Designing a minibinder against a Streptomyces DUF3558 domain-containing protein

Target sequence: MEYDLPKALCGVPVGRSTIEPLFPPGKELTDVGGELADGQDRSSCSYLVDGNGALSFSDQRYQEKLTVRDVLMKTVPDSQAKEITVVSSGRIAVYRGHVVGVADCSGLPSDVDGEEAQSYAITVGIGKPKTWQEAQTKLTQFMKKFLPAAAKAEGC

Starting binder: KKFNAVLFFKKYFPYFVGLKEKDLKILISVVREELKKTPNPKNLTEEEFRELIKKIEEKILEKIKDKETAEKVVDLLKEIEEKFIKN

Structure prediction before any mutation:
Amino acid sequence: MEYDLPKALCGVPVGRSTIEPLFPPGKELTDVGGELADGQDRSSCSYLVDGNGALSFSDQRYQEKLTVRDVLMKTVPDSQAKEITVVSSGRIAVYRGHVVGVADCSGLPSDVDGEEAQSYAITVGIGKPKTWQEAQTKLTQFMKKFLPAAAKAEGC
Amino acid sequence: KKFNAVLFFKKYFPYFVGLKEKDLKILISVVREELKKTPNPKNLTEEEFRELIKKIEEKILEKIKDKETAEKVVDLLKEIEEKFIKN
Repeated sequence: MEYDLPKALCGVPVGRSTIEPLFPPGKELTDVGGELADGQDRSSCSYLVDGNGALSFSDQRYQEKLTVRDVLMKTVPDSQAKEITVVSSGRIAVYRGHVVGVADCSGLPSDVDGEEAQSYAITVGIGKPKTWQEAQTKLTQFMKKFLPAAAKAEGC
Repeated sequence: KKFNAVLFFKKYFPYFVGLKEKDLKILISVVREELKKTPNPKNLTEEEFRELIKKIEEKILEKIKDKETAEKVVDLLKEIEEKFIKN
């Protein structure tokens, strides 16, 4: 690759070896994340390589104590709910170029009601992989490291 | 029941990762414009939320040049709209 990787993925400090497998070869990395509305508490995050979507990220603090299956039920579009694999003792699920991770969280307000959070969930999607099997492997390895780093950066 | 449209678009943003930069920027711009016009976008009734999504879909069909891409974005918006309302 002929571009520099971010030192903090979507504001989460992580090692190069954690994020590099998700990023395609190319010449130019663009960050198009930003506020979707004035006063948005947290920005969306999306990276493109040579104008093609490479990685996108969102997170949410929930007042409920959720499993990854609970989060899938709440968020995964039906058209995307294929070939779901749950790993890491029910904390990580991978499906069709996406991965969801759920960590415990306390001492922070939830994103909807402001009630104390019990869970912190992350969704990451990647652009077109060479194969979906390869994407599943890469996303699993990534989220195993990224989930605890992101939860720590969030203050969970 | 009330609906937070800002959270909705943030939550489902990763599902648009397959868009080309031009089309992703159009989506972001339309969403920002319509949210800006919407009073209390974090606290909408179901009717207000559905109307907002419909307006965004109409602008996406108008502004995204590739018809197949525009239709895929609208189809996904309809799907996640129903998912969000039910959950």

All structures here were computed, and every outcome is a prediction drawn from them rather than a measurement.

The first step made four replacements in the starting binder, the initial baseline: Leu7 to Tyr, Tyr12 to Phe, Glu21 to Asp and Glu79 to Ile. In that order, the old residues touched target Gln60, the backbone of Lys74 and Thr75, Leu48 and Gly51, and Pro77 through Ser79. The modelled interface deteriorated sharply. The binder could no longer be placed reliably, and no single replacement could be blamed.

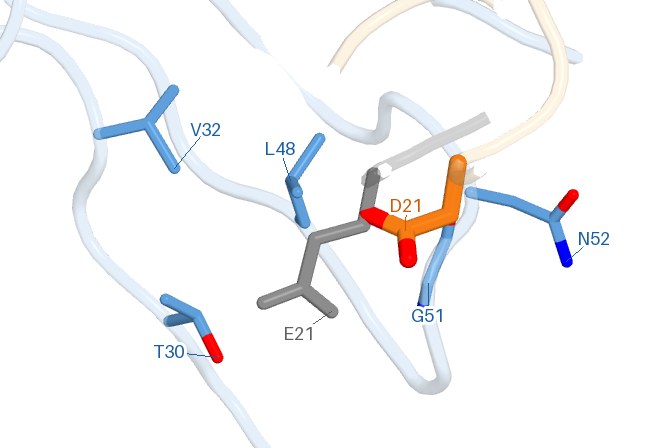
Glu21 to Asp near Leu48 and Gly51, with the old side chain gray, the new orange and target residues blue. Here and below, any dashes link polar atoms that lie close in one sampled model; the text follows the consensus of the predictions, so the two can differ.

Lys42 to Glu changed a binder loop residue that grazed target Asp41. The modelled interaction got weaker. Glu42 made no lasting contact, perhaps because its negative charge was unwelcome near the aspartate.

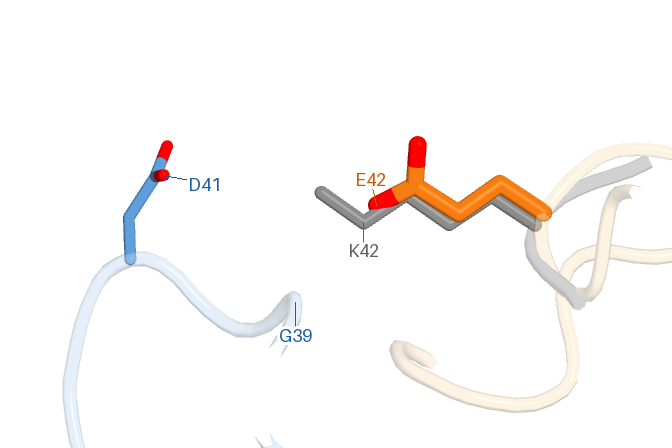
Lys42 to Glu near target Gly39 and Asp41.

Tyr15 to Lys altered a residue in the binder's first helix that lay against target Pro77, Gln80, His98 and Thr123 and hydrogen-bonded to Tyr95. The modelled interface deteriorated. Lysine only brushed this patch, suggesting that a thin, flexible chain could not substitute for a broad ring.

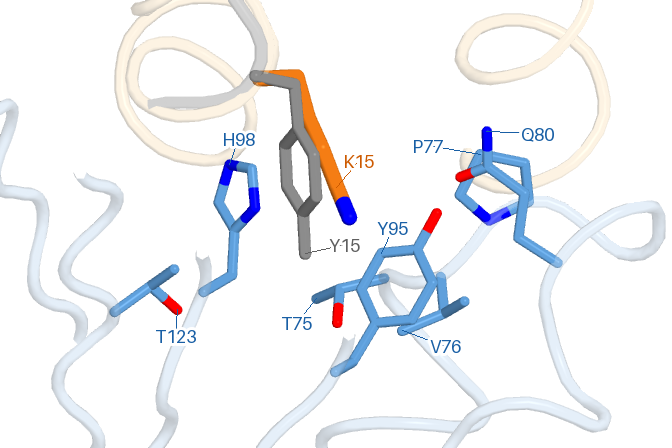
Tyr15 to Lys near target Pro77, Tyr95 and His98.

Asn87 to Ser shortened the binder's last residue, which rested on target Lys74. The modelled interaction stayed about the same, and Asn87 was retained. Serine hardly reached Lys74, so that packing probably mattered little.

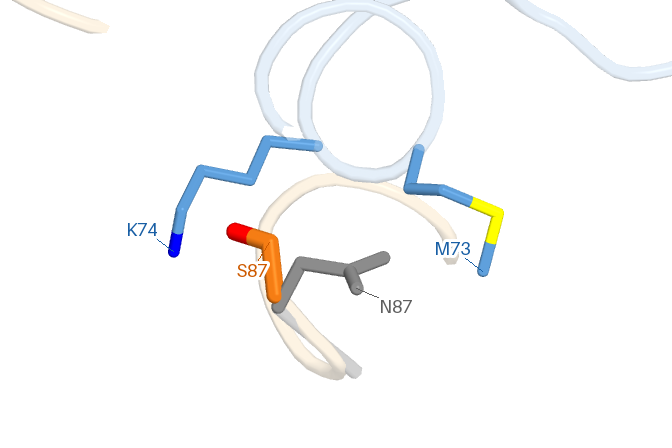
Asn87 to Ser near target Met73 and Lys74.

Val17 to Gln came in the loop after the first helix, where valine sat against target Gly53, Leu55, Ser56, Gly125 and Ile126. The modelled interaction weakened. Glutamine hydrogen-bonded to target Ser46 and the backbone of Tyr47 and Leu55, but left Gly125 and Ile126. Those bonds apparently did not repay the loss of compact nonpolar packing.

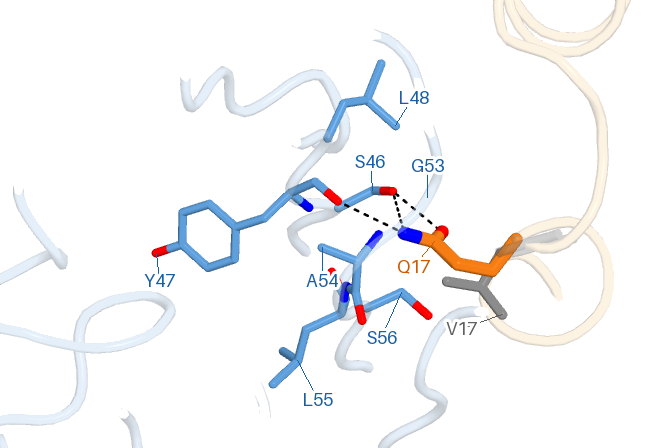
Val17 to Gln near target Ser46, Leu55 and Ser56.

The next step combined Val6 to Glu, Leu7 to Asn, Ile28 to Leu and Arg32 to Phe across the first two helices. Val6 touched target Ala37, Leu7 touched Gln60, and the other two touched Leu36, with Arg32 also bonding to the Glu35 backbone. The modelled interface deteriorated. Asn7 bonded to Gln60 and Leu28 kept its packing, but Glu6 approached the like-charged target Asp38 and Phe32 lost the backbone bond. Either might have contributed.

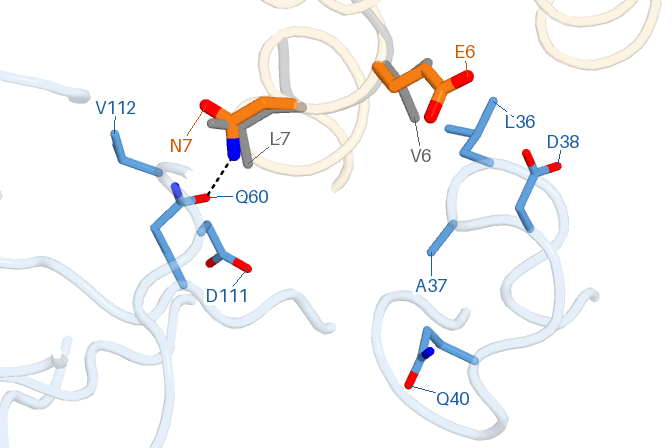
Leu7 to Asn and Val6 to Glu near target Ala37, Asp38 and Gln60.

Tyr12 to Leu removed a first-helix ring that lay on target Thr75 and hydrogen-bonded to the backbone of Lys74 and Thr75. A weaker modelled interaction followed. Leucine held no stable contact, probably because it lacked both the reach and the hydroxyl of tyrosine.

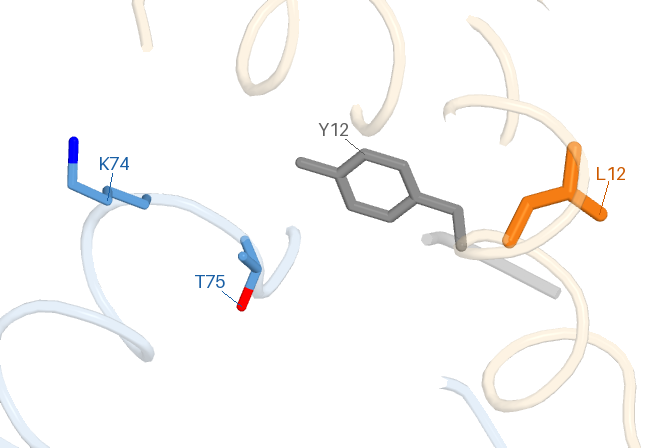
Tyr12 to Leu near target Lys74 and Thr75.

Next door, Lys11 to Ser replaced a residue that leaned on target Thr75 and bonded to Ser58 through its own backbone. The modelled interface was essentially unchanged, so the baseline stood. Serine bonded to target Gln60 instead, apparently an even trade.

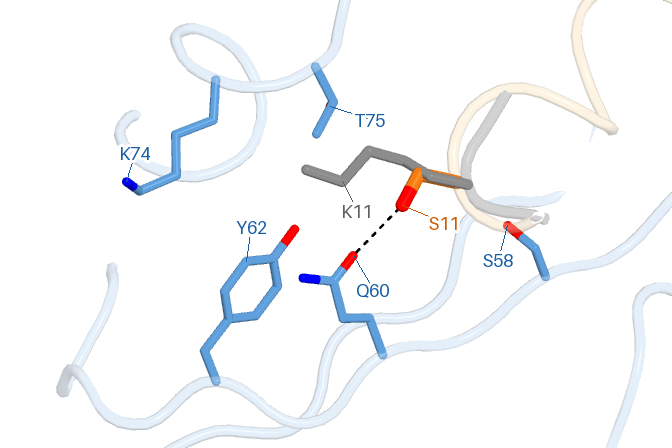
Lys11 to Ser near target Ser58, Gln60 and Thr75.

Phe9 to Tyr added a hydroxyl to a first-helix ring that rested on target Leu36. The modelled interaction got weaker. The ring stayed on Leu36 and gained no bond to the target. A polar group may be costly there, though the contacts gave no clear explanation.

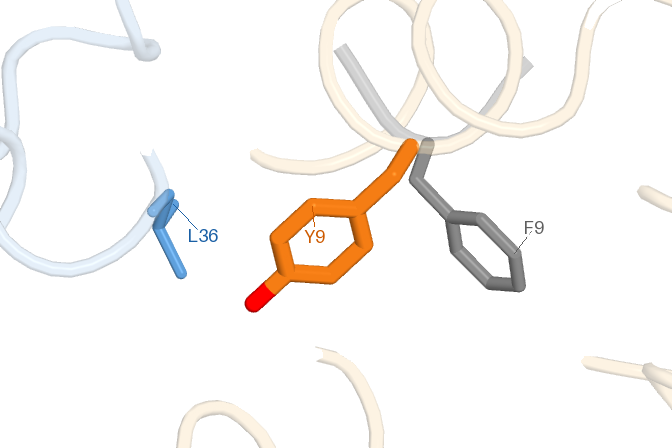
Phe9 to Tyr beside target Leu36.

In the binder's fourth helix, Ile80 to Leu reshaped a side chain touching target Pro77. The modelled interface deteriorated. Leucine still met Pro77, but binder Tyr15 lost target Thr123 and binder Tyr12 lost its bond to Thr75. The different branching may have disturbed these residues without offering a new interaction.

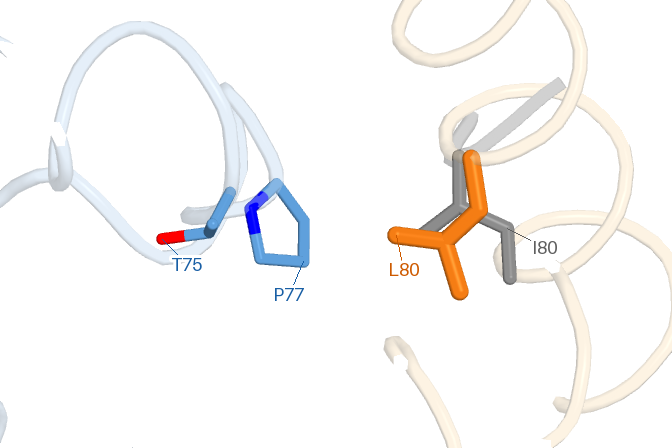
Ile80 to Leu near target Thr75 and Pro77.

Lys11 to Tyr put a ring at the position that contacted target Ser58 and Thr75. This weakened the modelled interaction. Tyrosine packed against and bonded to target Gln60, while binder Leu7 shifted from Gln60 to Asp111 and Val112. Since serine had made a similar bond harmlessly, bulk was the likelier problem.

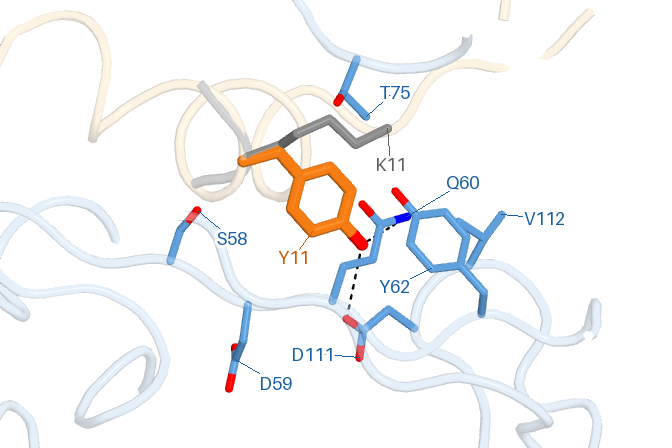
Lys11 to Tyr near target Gln60, Asp111 and Val112.

Leu7 to Val, Lys11 to His, Leu24 to Phe and Leu35 to Met then came together in the first two helices. The old residues touched, respectively, target Gln60, Ser58 and Thr75, Val32, and Leu36. The modelled interface deteriorated greatly. His11 preserved the old contacts and Phe24 added target Ser46, but Val7 made only glancing contact and Met35 nothing steady. Thinner packing might have contributed, although the effects could not be separated.

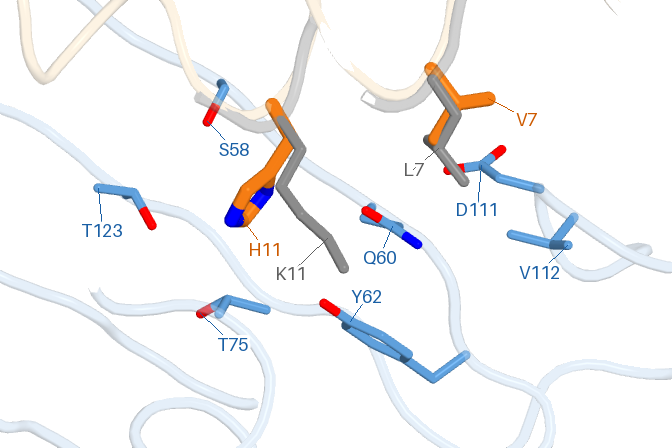
Lys11 to His and Leu7 to Val near target Ser58, Gln60 and Thr75.

Leu7 to Asn was then made alone, at the residue lying against target Gln60. The modelled interaction held roughly steady, and leucine stayed. Asparagine exchanged packing for a hydrogen bond to Gln60, suggesting that it had not by itself spoiled the earlier group containing it.

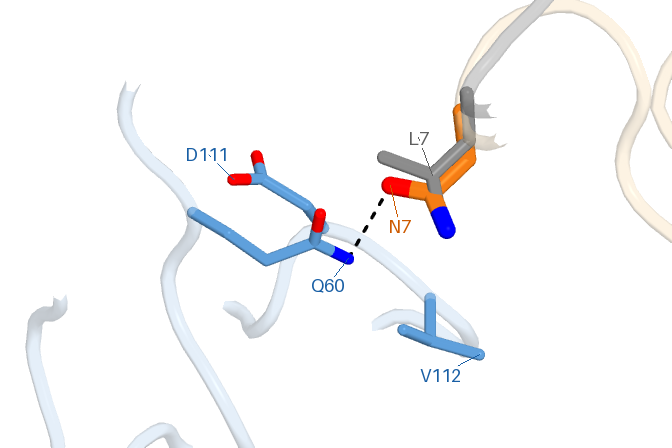
Leu7 to Asn near target Gln60, Asp111 and Val112.

Lys11 to Gln placed a neutral amide at the site contacting target Ser58 and Thr75. The modelled interface improved, and this design became the baseline. Glutamine kept the Thr75 packing without the Ser58 bond, and binder Tyr12 gained target Pro77. Shedding a positive charge near target Lys74 may have helped, provided the side chain was neither as short as serine nor as bulky as tyrosine.

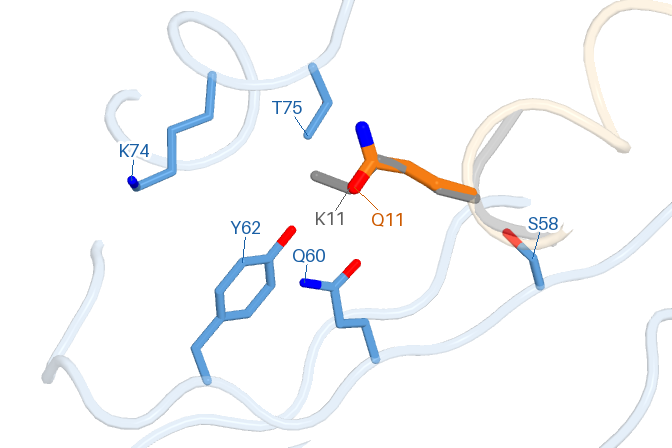
Lys11 to Gln near target Ser58, Lys74 and Thr75.

The following step joined Val17 to Pro, Leu24 to Met, Arg32 to Lys and Lys72 to Glu. Val17 sat on target Leu55, Ser56, Gly125 and Ile126, Leu24 skimmed Val32, Arg32 met Glu35 and Leu36, and Lys72, in the fourth helix, had no lasting partner. The modelled interaction got much weaker. Pro17 lost Leu55 and Ser56, and Lys32 lost the bond to the Glu35 backbone, while the other two changed little. The rigid proline was a plausible but unproven cause.

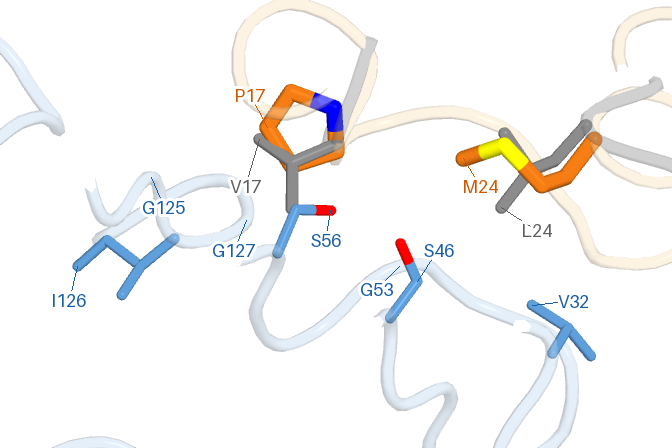
Val17 to Pro and Leu24 to Met near target Val32, Ser56 and Ile126.

Ile80 to Gln made the fourth-helix residue against target Pro77 polar. The modelled interaction got stronger, and the replacement joined the baseline. Gln80 hydrogen-bonded to the target's Thr75 backbone, which binder Tyr12 released. Binder Asn4 and Gln11 also gained bonds to the target's Val112 backbone and Tyr62, respectively. An amide able to bond, as neither isoleucine nor leucine could, may have reseated the binder.

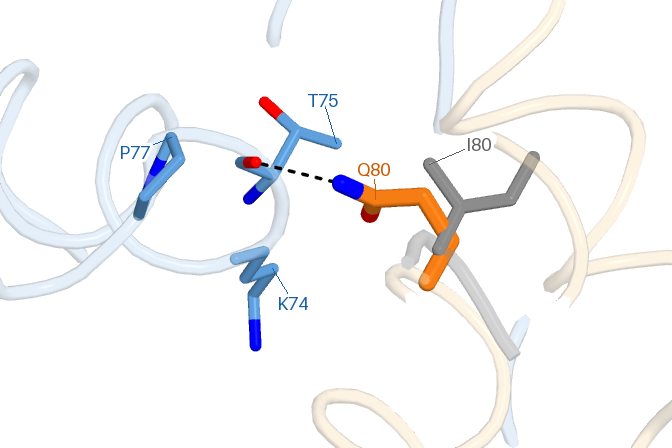
Ile80 to Gln near target Lys74, Thr75 and Pro77.

Lys2 to Arg, Arg32 to Lys, Glu57 to Arg and Lys86 to Gln were made together along the binder. Only Arg32 had a steady contact, its bond to the target's Glu35 backbone. The modelled interface improved, and all four entered the baseline. Lys32 formed a salt bridge with Glu35 and packed against Leu36, Gln86 brushed target Asp78, and neither new arginine held a contact. The charge pair may have helped, but Lys32 was never tried alone and had also appeared in a much weaker design.

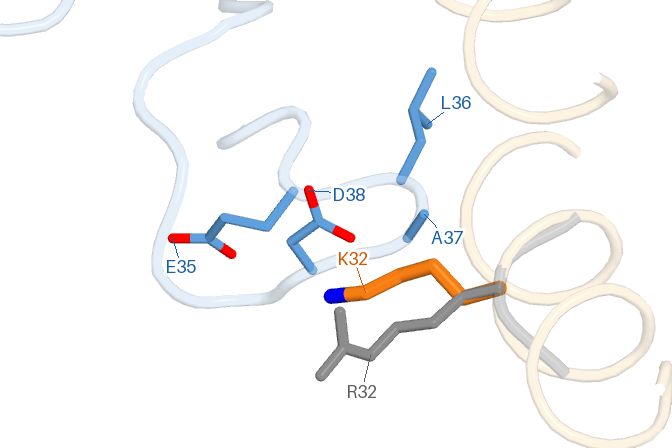
Arg32 to Lys near target Glu35 and Leu36.

Another step combined Asn4 to Gln, Pro14 to Ile, Leu35 to Phe and Asn87 to Arg. The asparagines bonded to the target backbone at Val112 and Lys74, respectively, and Leu35 grazed Leu36 and Ala37. Pro14, in the first helix, lay on target Ser56, Ser58 and Thr123, with its backbone bonded to His98. The modelled interface deteriorated severely. Gln4 kept its bond and Phe35 met Ala37, but Ile14 lost Ser58 and His98, and Arg87 left Lys74. Losing the proline's fit or pairing two positive charges could each have contributed.

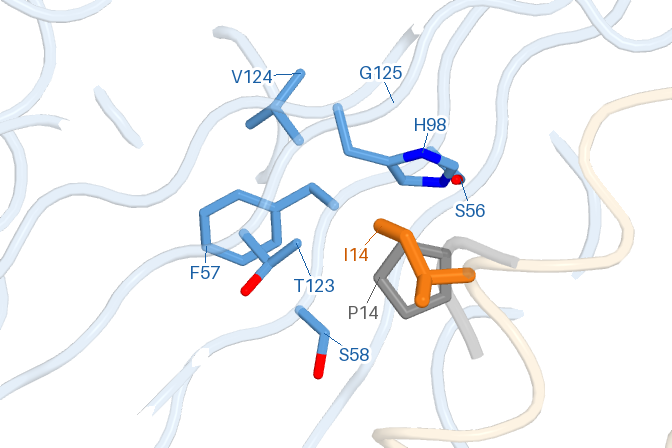
Pro14 to Ile near target Ser56, His98 and Thr123.

The best design therefore carried Arg2, Gln11, Lys32, Arg57, Gln80 and Gln86. Its interface was confidently predicted, and its modelled interaction was far stronger than the starting binder's.

Final binder: KRFNAVLFFKQYFPYFVGLKEKDLKILISVVKEELKKTPNPKNLTEEEFRELIKKIREKILEKIKDKETAEKVVDLLKEQEEKFIQN

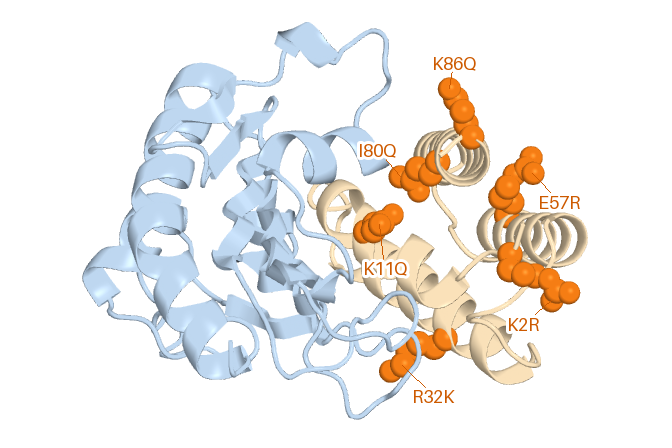
The whole final complex, target pale blue and binder pale orange, with replaced side chains as orange spheres.

Against this target, the predictions favored compact nonpolar residues on the strands: binder Val17 against Leu55, Ser56 and Ile126 and, less certainly, Pro14 against Ser58 and Thr123. They favored tyrosines at binder positions 12 and 15 near target Thr75, and phenylalanine at position 9. Glutamine suited positions 11 and 80, although the Gln80 bond was not among the final contacts. Lys32 opposite target Glu35 was supported only as part of a group, while positions 7 and 87 tolerated small polar residues. The predictions argued against losing either tyrosine ring, a bulky ring at 11, a long polar chain at 17, leucine at 80, and an acidic residue near target Asp41.